Student: The target is a C40 family peptidase from the Burkholderia cepacia complex.

Target sequence: MDEQIGDESSLSSESNTPIAVESTLERLRSEALRLIGVHYRYGGTTPQTGFDCSGLVLYVLHHTTTLYVGRTAASMATEGRRVQRAELRVGDLVFFNTRGKVYSHVGIYLGGGQFIHSPSAGGRVRVEDLDDAYWHARYSGARRLIL

Starting binder: QYGEELTQEERNEASYYMDRLDRYLFENKEPESVSEIFETLDNPRSSRRRKRRARRILRRLLRSEGVTSRREQRRARRLMRIMAYRERQGLLYQ

Structure prediction before any mutation:
Amino acid sequence: MDEQIGDESSLSSESNTPIAVESTLERLRSEALRLIGVHYRYGGTTPQTGFDCSGLVLYVLHHTTTLYVGRTAASMATEGRRVQRAELRVGDLVFFNTRGKVYSHVGIYLGGGQFIHSPSAGGRVRVEDLDDAYWHARYSGARRLIL
Amino acid sequence: QYGEELTQEERNEASYYMDRLDRYLFENKEPESVSEIFETLDNPRSSRRRKRRARRILRRLLRSEGVTSRREQRRARRLMRIMAYRERQGLLYQ
Repeated sequence: MDEQIGDESSLSSESNTPIAVESTLERLRSEALRLIGVHYRYGGTTPQTGFDCSGLVLYVLHHTTTLYVGRTAASMATEGRRVQRAELRVGDLVFFNTRGKVYSHVGIYLGGGQFIHSPSAGGRVRVEDLDDAYWHARYSGARRLIL
Repeated sequence: QYGEELTQEERNEASYYMDRLDRYLFENKEPESVSEIFETLDNPRSSRRRKRRARRILRRLLRSEGVTSRREQRRARRLMRIMAYRERQGLLYQ
């Protein structure tokens, strides 16, 4: 007689349990990757119009979390808690100083030293490396949003 | 001056050249940032040498982007200066 395996782990997940956080971050990564190729648009916040850098972040967070963040990279740089480069995990926001302006550009960390962003006019949402010389020189920190 | 409202198309165009300038300065190992270029041009107390250098950098960038006529270069520089000014005043996204 084979014994029945009747045990199903039924997780009644809240958004802030460790398992719920991991599931949300997986959805966040998947949503961000789905948007690869969407064109850059100054002031844009949707795939239909295109995105600027913070518009991509807003859209991804809106569709995968209940979090509220500001509209600009600079505003987002004050959210959540600081994260050191060695502590980065999927879903952390990574910031760059472009044009000589602090916290002027933002992307989403994907793991493996990579981030996704809407880079600039004429460009499209794409994955880049934090070790790329241009981005490495501009890296200005990271934030972890509190789910 | 810089009180004029940019159209959406003009904002995209200015943003494009501003980002191209940022890359250009990095690739050519120029010590200035984009913001310093435009602060220099907008500041009456900046030295003539610094202003000439800033204008030379902009001319070279715009030539490399295929903007070669004097009229179109003046237009492109003006759009960039307006955007740079508005960024200093906290009036733009990004």

Tutor: The structures and outcomes we discuss are computed, not measured, and real binding may differ.

Student: The first step is F26L. In helix 1, the binder's Phe26 rests against the target's Ala133, Tyr134 and Arg138. What happens with leucine?

Tutor: Predicted binding is weaker, so Phe26 stays. Leucine reaches Tyr134 and Arg138 but loses Ala133, probably because it covers less of this patch than an aromatic ring does.

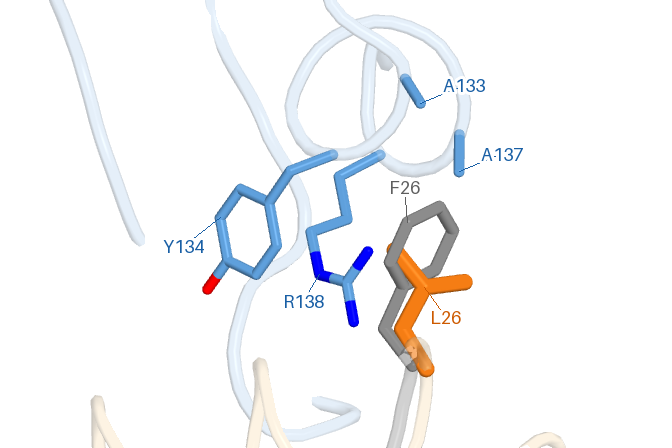
F26L beside Ala133, Tyr134, Ala137 and Arg138, with the old side chain gray, the new one orange and target residues blue. Dashes in these pictures mark polar contacts in a single prediction; the discussion ignores those that don't recur across predictions.

Student: Next are two loop mutations, T68Y and L92N. Thr68 has no lasting contact with the target, while Leu92 lies against its Tyr42.

Tutor: The pair is expected to help and becomes the baseline, our best design so far. Asn92 still touches Tyr42 and adds a hydrogen bond to it, while Tyr68 makes no stable contact. That bond is a plausible reason, though neither mutation is tested alone.

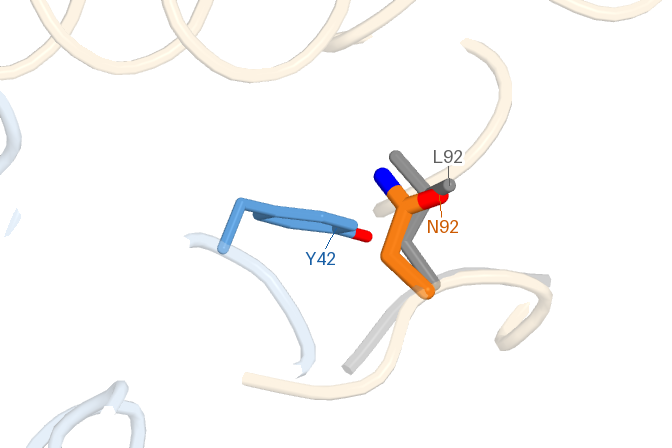
L92N beside the target's Tyr42.

Student: What about D22N with N92Q? Asp22, in helix 1, touches the target's Thr98, forms a salt bridge with Arg138, and hydrogen-bonds to Tyr134 and the Arg99 backbone. Asn92 has its bond to Tyr42.

Tutor: Predicted binding is far weaker, with no reliable placement of the binder, and we keep the baseline. Neutral asparagine cannot form that salt bridge, which may be the cause, but the longer glutamine could also contribute.

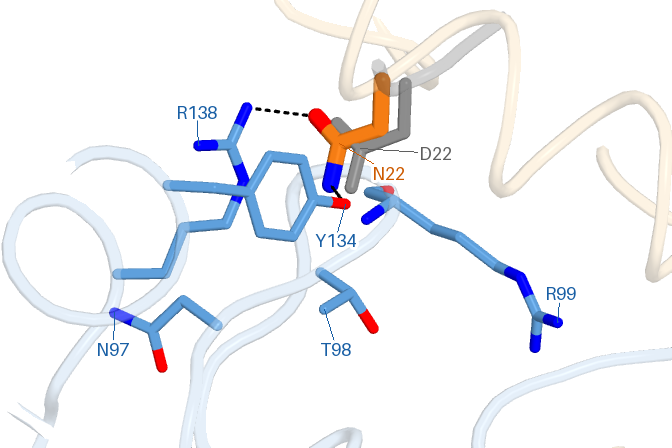
D22N among the target's Asn97, Thr98, Arg99, Tyr134 and Arg138.

Student: And E87R? Glu87, in helix 4, makes a salt bridge with the target's Arg99.

Tutor: This is expected to hurt badly and is dropped. The complex no longer has a dependable predicted arrangement. Reversing the charge probably turns attraction to Arg99 into repulsion.

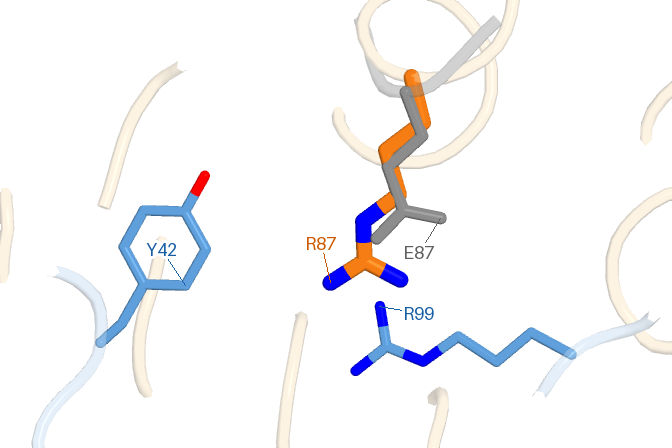
E87R laid onto the earlier design's pose, near the target's Tyr42 and Arg99.

Student: Val34, in helix 2, also leans on the target's Arg99. How does V34T fare?

Tutor: Predicted binding is about the same, so valine stays. Threonine keeps the contact, likely because it has a similar size and branched shape.

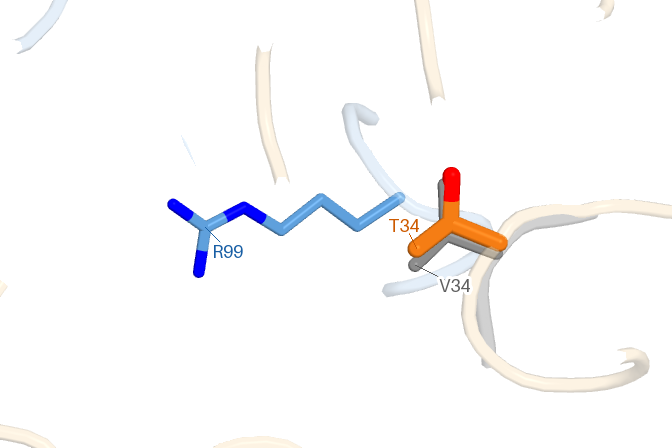
V34T next to the target's Arg99.

Student: Then comes S15A with S35T. Ser15, in helix 1, hydrogen-bonds to the target's Arg99, and Ser35, in helix 2, pairs with it backbone to backbone.

Tutor: Little change is expected, and the baseline stands. Ala15 gives up Arg99 and touches the target's Tyr42, while Thr35 keeps the pairing and adds a hydrogen bond to the Arg99 backbone. Either mutation could be masking the other's effect.

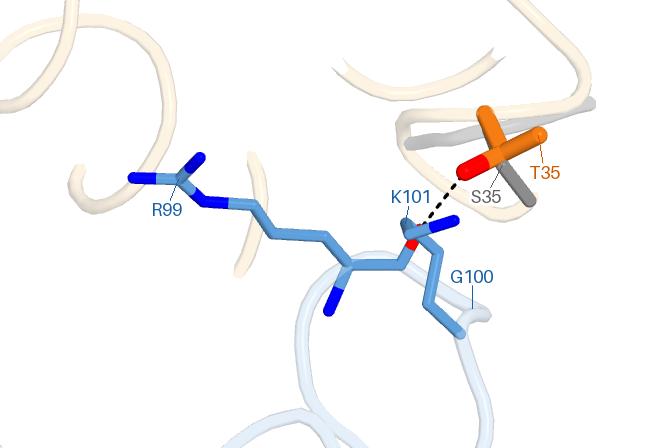
S35T alongside the target's Arg99, Gly100 and Lys101.

Student: How about R11L with S35R? Arg11, in helix 1, sits against the target's Tyr42, and Ser35 has that backbone pairing.

Tutor: Predicted binding is stronger, and both mutations join the baseline. Both contacts persist, and the binder's Glu87 and Tyr93 gain backbone hydrogen bonds with the target's Lys101 and Arg71, respectively. Leucine may suit the aromatic ring while removing a positive charge near the target's Arg41, but the credit belongs to the pair.

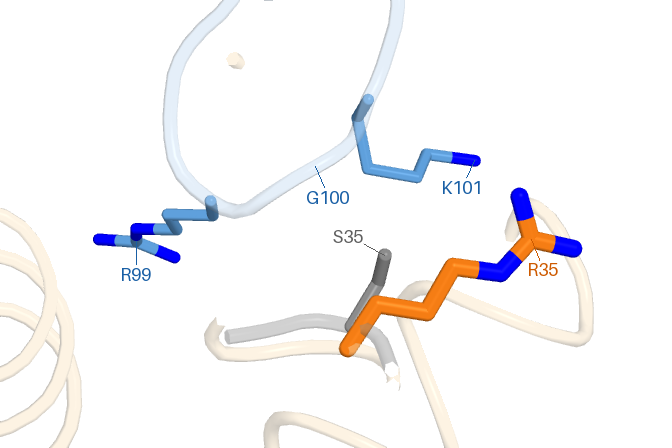
S35R with the target's Arg99, Gly100 and Lys101.

Student: The next step combines D19E and F26K. Asp19, in helix 1, forms a salt bridge with the target's Arg99 and touches Ser120. Phe26 covers Ala133, Tyr134, Ala137 and Arg138.

Tutor: They are expected to hurt severely, leaving the binder's position uncertain, so neither is kept. Lysine would replace a hydrophobic ring with a positive charge near Arg138, and glutamate may be too long for its site. Their effects cannot be separated.

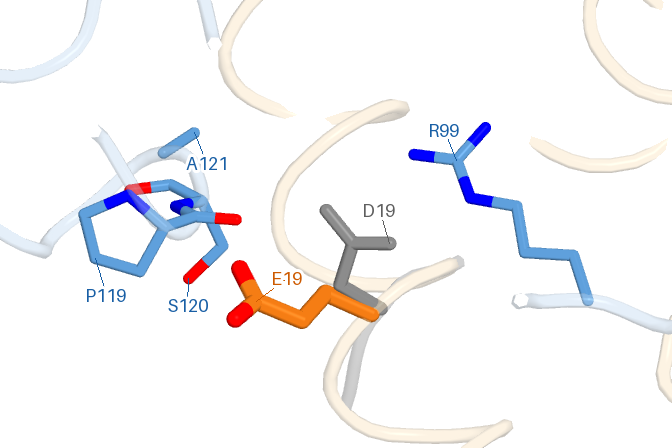
D19E laid onto the earlier design's pose, near the target's Arg99, Pro119, Ser120 and Ala121.

Student: What does S15A do alone? Ser15 still hydrogen-bonds to the target's Arg99.

Tutor: It is expected to help, and it enters the baseline. Ala15 touches the target's Tyr40 and makes a backbone hydrogen bond with Ser120. The binder's Asp19 gains a bond to Ser120, and Gln8 one to Arg41. Alanine favors helices and may let this one settle better. Its earlier neutral result came with S35T and a different baseline.

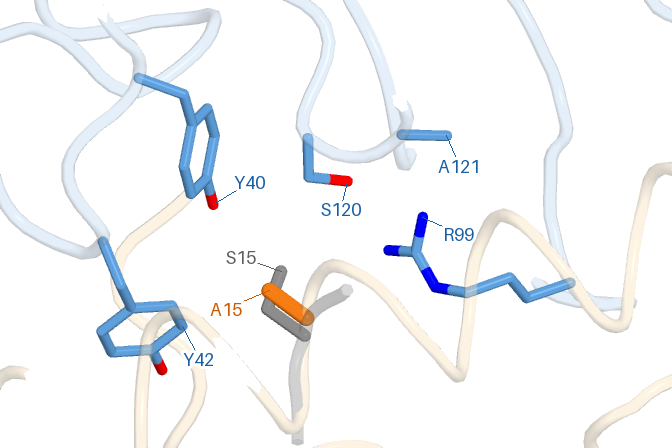
S15A amid the target's Tyr40, Tyr42, Arg99, Ser120 and Ala121.

Student: Now Q8R with N92Y. Gln8, in helix 1, hydrogen-bonds to the target's Arg41 and the Tyr42 backbone, and Asn92 bonds to Tyr42 as well.

Tutor: Predicted binding weakens, so both are set aside. Those hydrogen bonds disappear, Arg8 brings its positive charge close to Arg41, and Tyr92 only grazes Tyr42. Repulsion, lost bonds or both could be responsible.

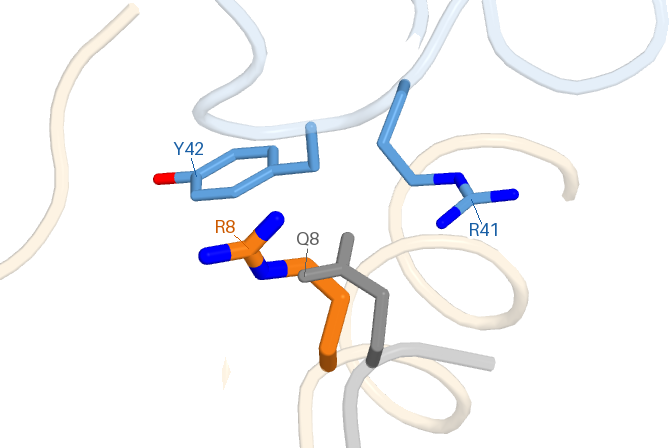
Q8R by the target's Arg41 and Tyr42.

Student: One turn along the helix, Asn12 hydrogen-bonds to the backbone of the target's Tyr42. What about N12R?

Tutor: It is expected to hurt a great deal, and Asn12 remains. Arginine loses that bond and lies against the target's Arg41, while the binder's Gln8 loses its hold on both Arg41 and Tyr42. A long, positive side chain seems to disrupt this whole patch.

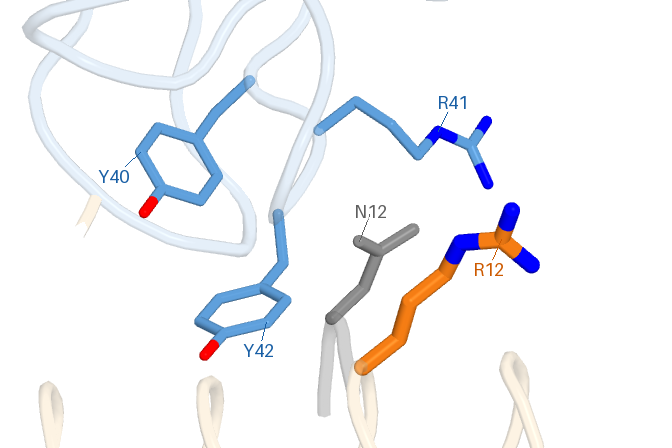
N12R near the target's Tyr40, Arg41 and Tyr42.

Student: And R35Q? Arg35 pairs with the backbone of the target's Arg99 and touches Gly100.

Tutor: Predicted binding hardly moves, so we retain arginine. Gln35 preserves the pairing and touches Lys101 instead. Serine, threonine, arginine and glutamine all support this backbone bond, suggesting some freedom in the side chain.

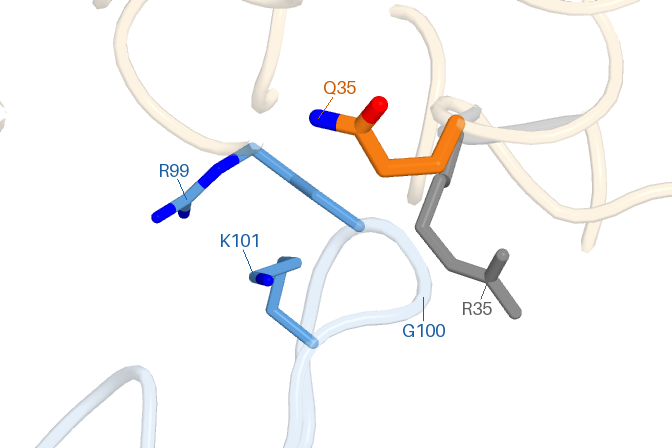
R35Q beside the target's Arg99, Gly100 and Lys101.

Student: What of D22E with Q94L? Asp22 links the target's Thr98, Arg99, Tyr134 and Arg138. Gln94, at the binder's tip, hydrogen-bonds to Tyr40 and touches Asp52.

Tutor: The pair is expected to hurt and is not adopted. Glu22 keeps aspartate's interactions, but the binder's Phe26 loses Arg138 and Arg35 loses its backbone pairing. Leu94 trades its polar partners for contact with Tyr42. Glutamate's extra length may displace its neighbors, or the lost bond to Tyr40 may be the cost.

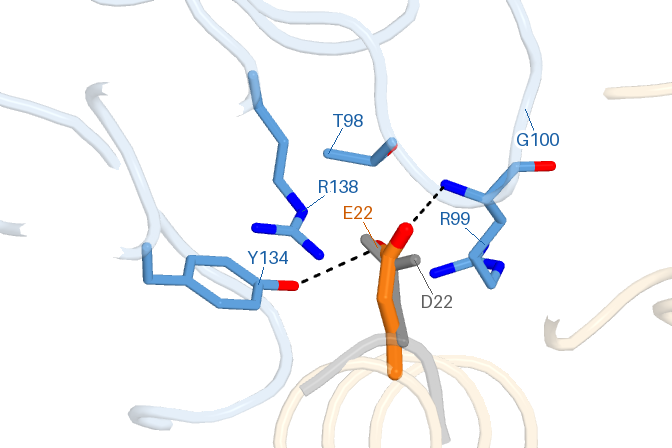
D22E among the target's Thr98, Arg99, Gly100, Tyr134 and Arg138.

Student: Next, L11E with Y93Q. Leu11 and the loop residue Tyr93 both lie against the target's Tyr42, and Tyr93 makes backbone hydrogen bonds with Tyr42 and Arg71.

Tutor: Predicted binding is much weaker, and the baseline holds. Both new residues keep those contacts, and Gln93 adds the target's Gly43, so their contacts do not explain the drop. Polar side chains may cover Tyr42 less well. Elsewhere, the binder's Ala15 loses Tyr40 and Ser120, and Gln8 loses its bond to Arg41.

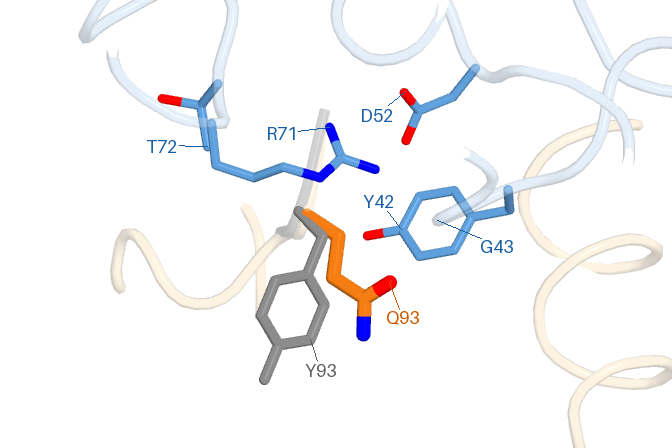
Y93Q with the target's Tyr42, Gly43, Asp52, Arg71 and Thr72.

Student: How do Q8T and A15L fare together? Gln8 bonds to the target's Arg41 and Tyr42, while Ala15 meets Tyr40 and Ser120.

Tutor: They are expected to make little difference and are not carried forward. Thr8 still touches Arg41 and Leu15 touches Tyr40, but their hydrogen bonds are gone. New contacts may compensate, including a bond from the binder's Arg86 to Tyr42.

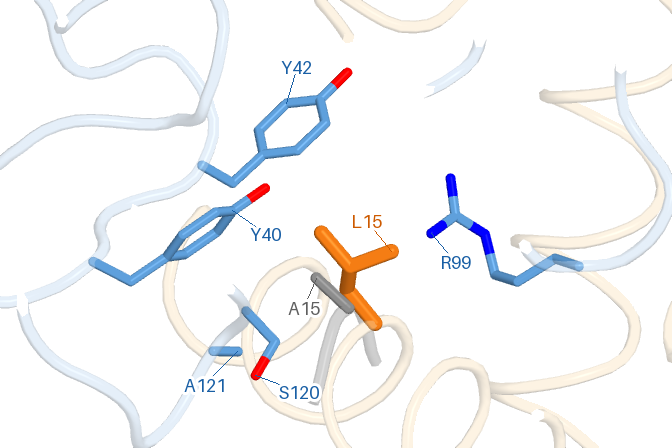
A15L amid the target's Tyr40, Tyr42, Arg99, Ser120 and Ala121.

Student: Which design is best overall?

Tutor: The one carrying R11L, S15A, S35R, T68Y and L92N. Its predicted binding is far stronger than the starting binder's, and its interface is modelled with confidence.

Final binder: QYGEELTQEELNEAAYYMDRLDRYLFENKEPESVREIFETLDNPRSSRRRKRRARRILRRLLRSEGVYSRREQRRARRLMRIMAYRERQGLNYQ

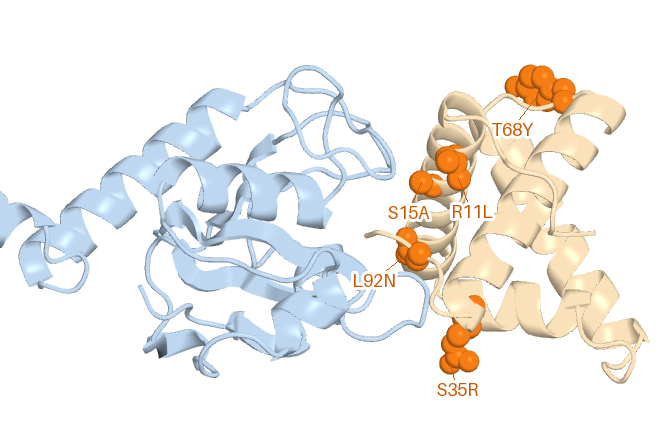
The final complex, with the target pale blue, the binder pale orange and side chains that differ from the start as orange spheres.

Student: So what does this target want from a binder?

Tutor: The predictions favor acidic residues facing its arginines: Asp19 and Glu87 at Arg99, and Asp22 at Arg138. They also favor aromatic Phe26 over the target's Ala133 and Tyr134, and alanine over serine at binder position 15.

Around the target's Tyr40, Arg41 and Tyr42, they favor packing from Leu11 and Tyr93, with neutral hydrogen-bonding side chains at 8, 12, 92 and 94, though much of that evidence comes from paired mutations. Positions 34 and 35 appear more tolerant.

They argue most clearly against arginine at 12 or 87 and leucine at 26. More tentatively, they discourage positive charge at 8 or 26, removing the charge at 22, and lengthening either Asp19 or Asp22.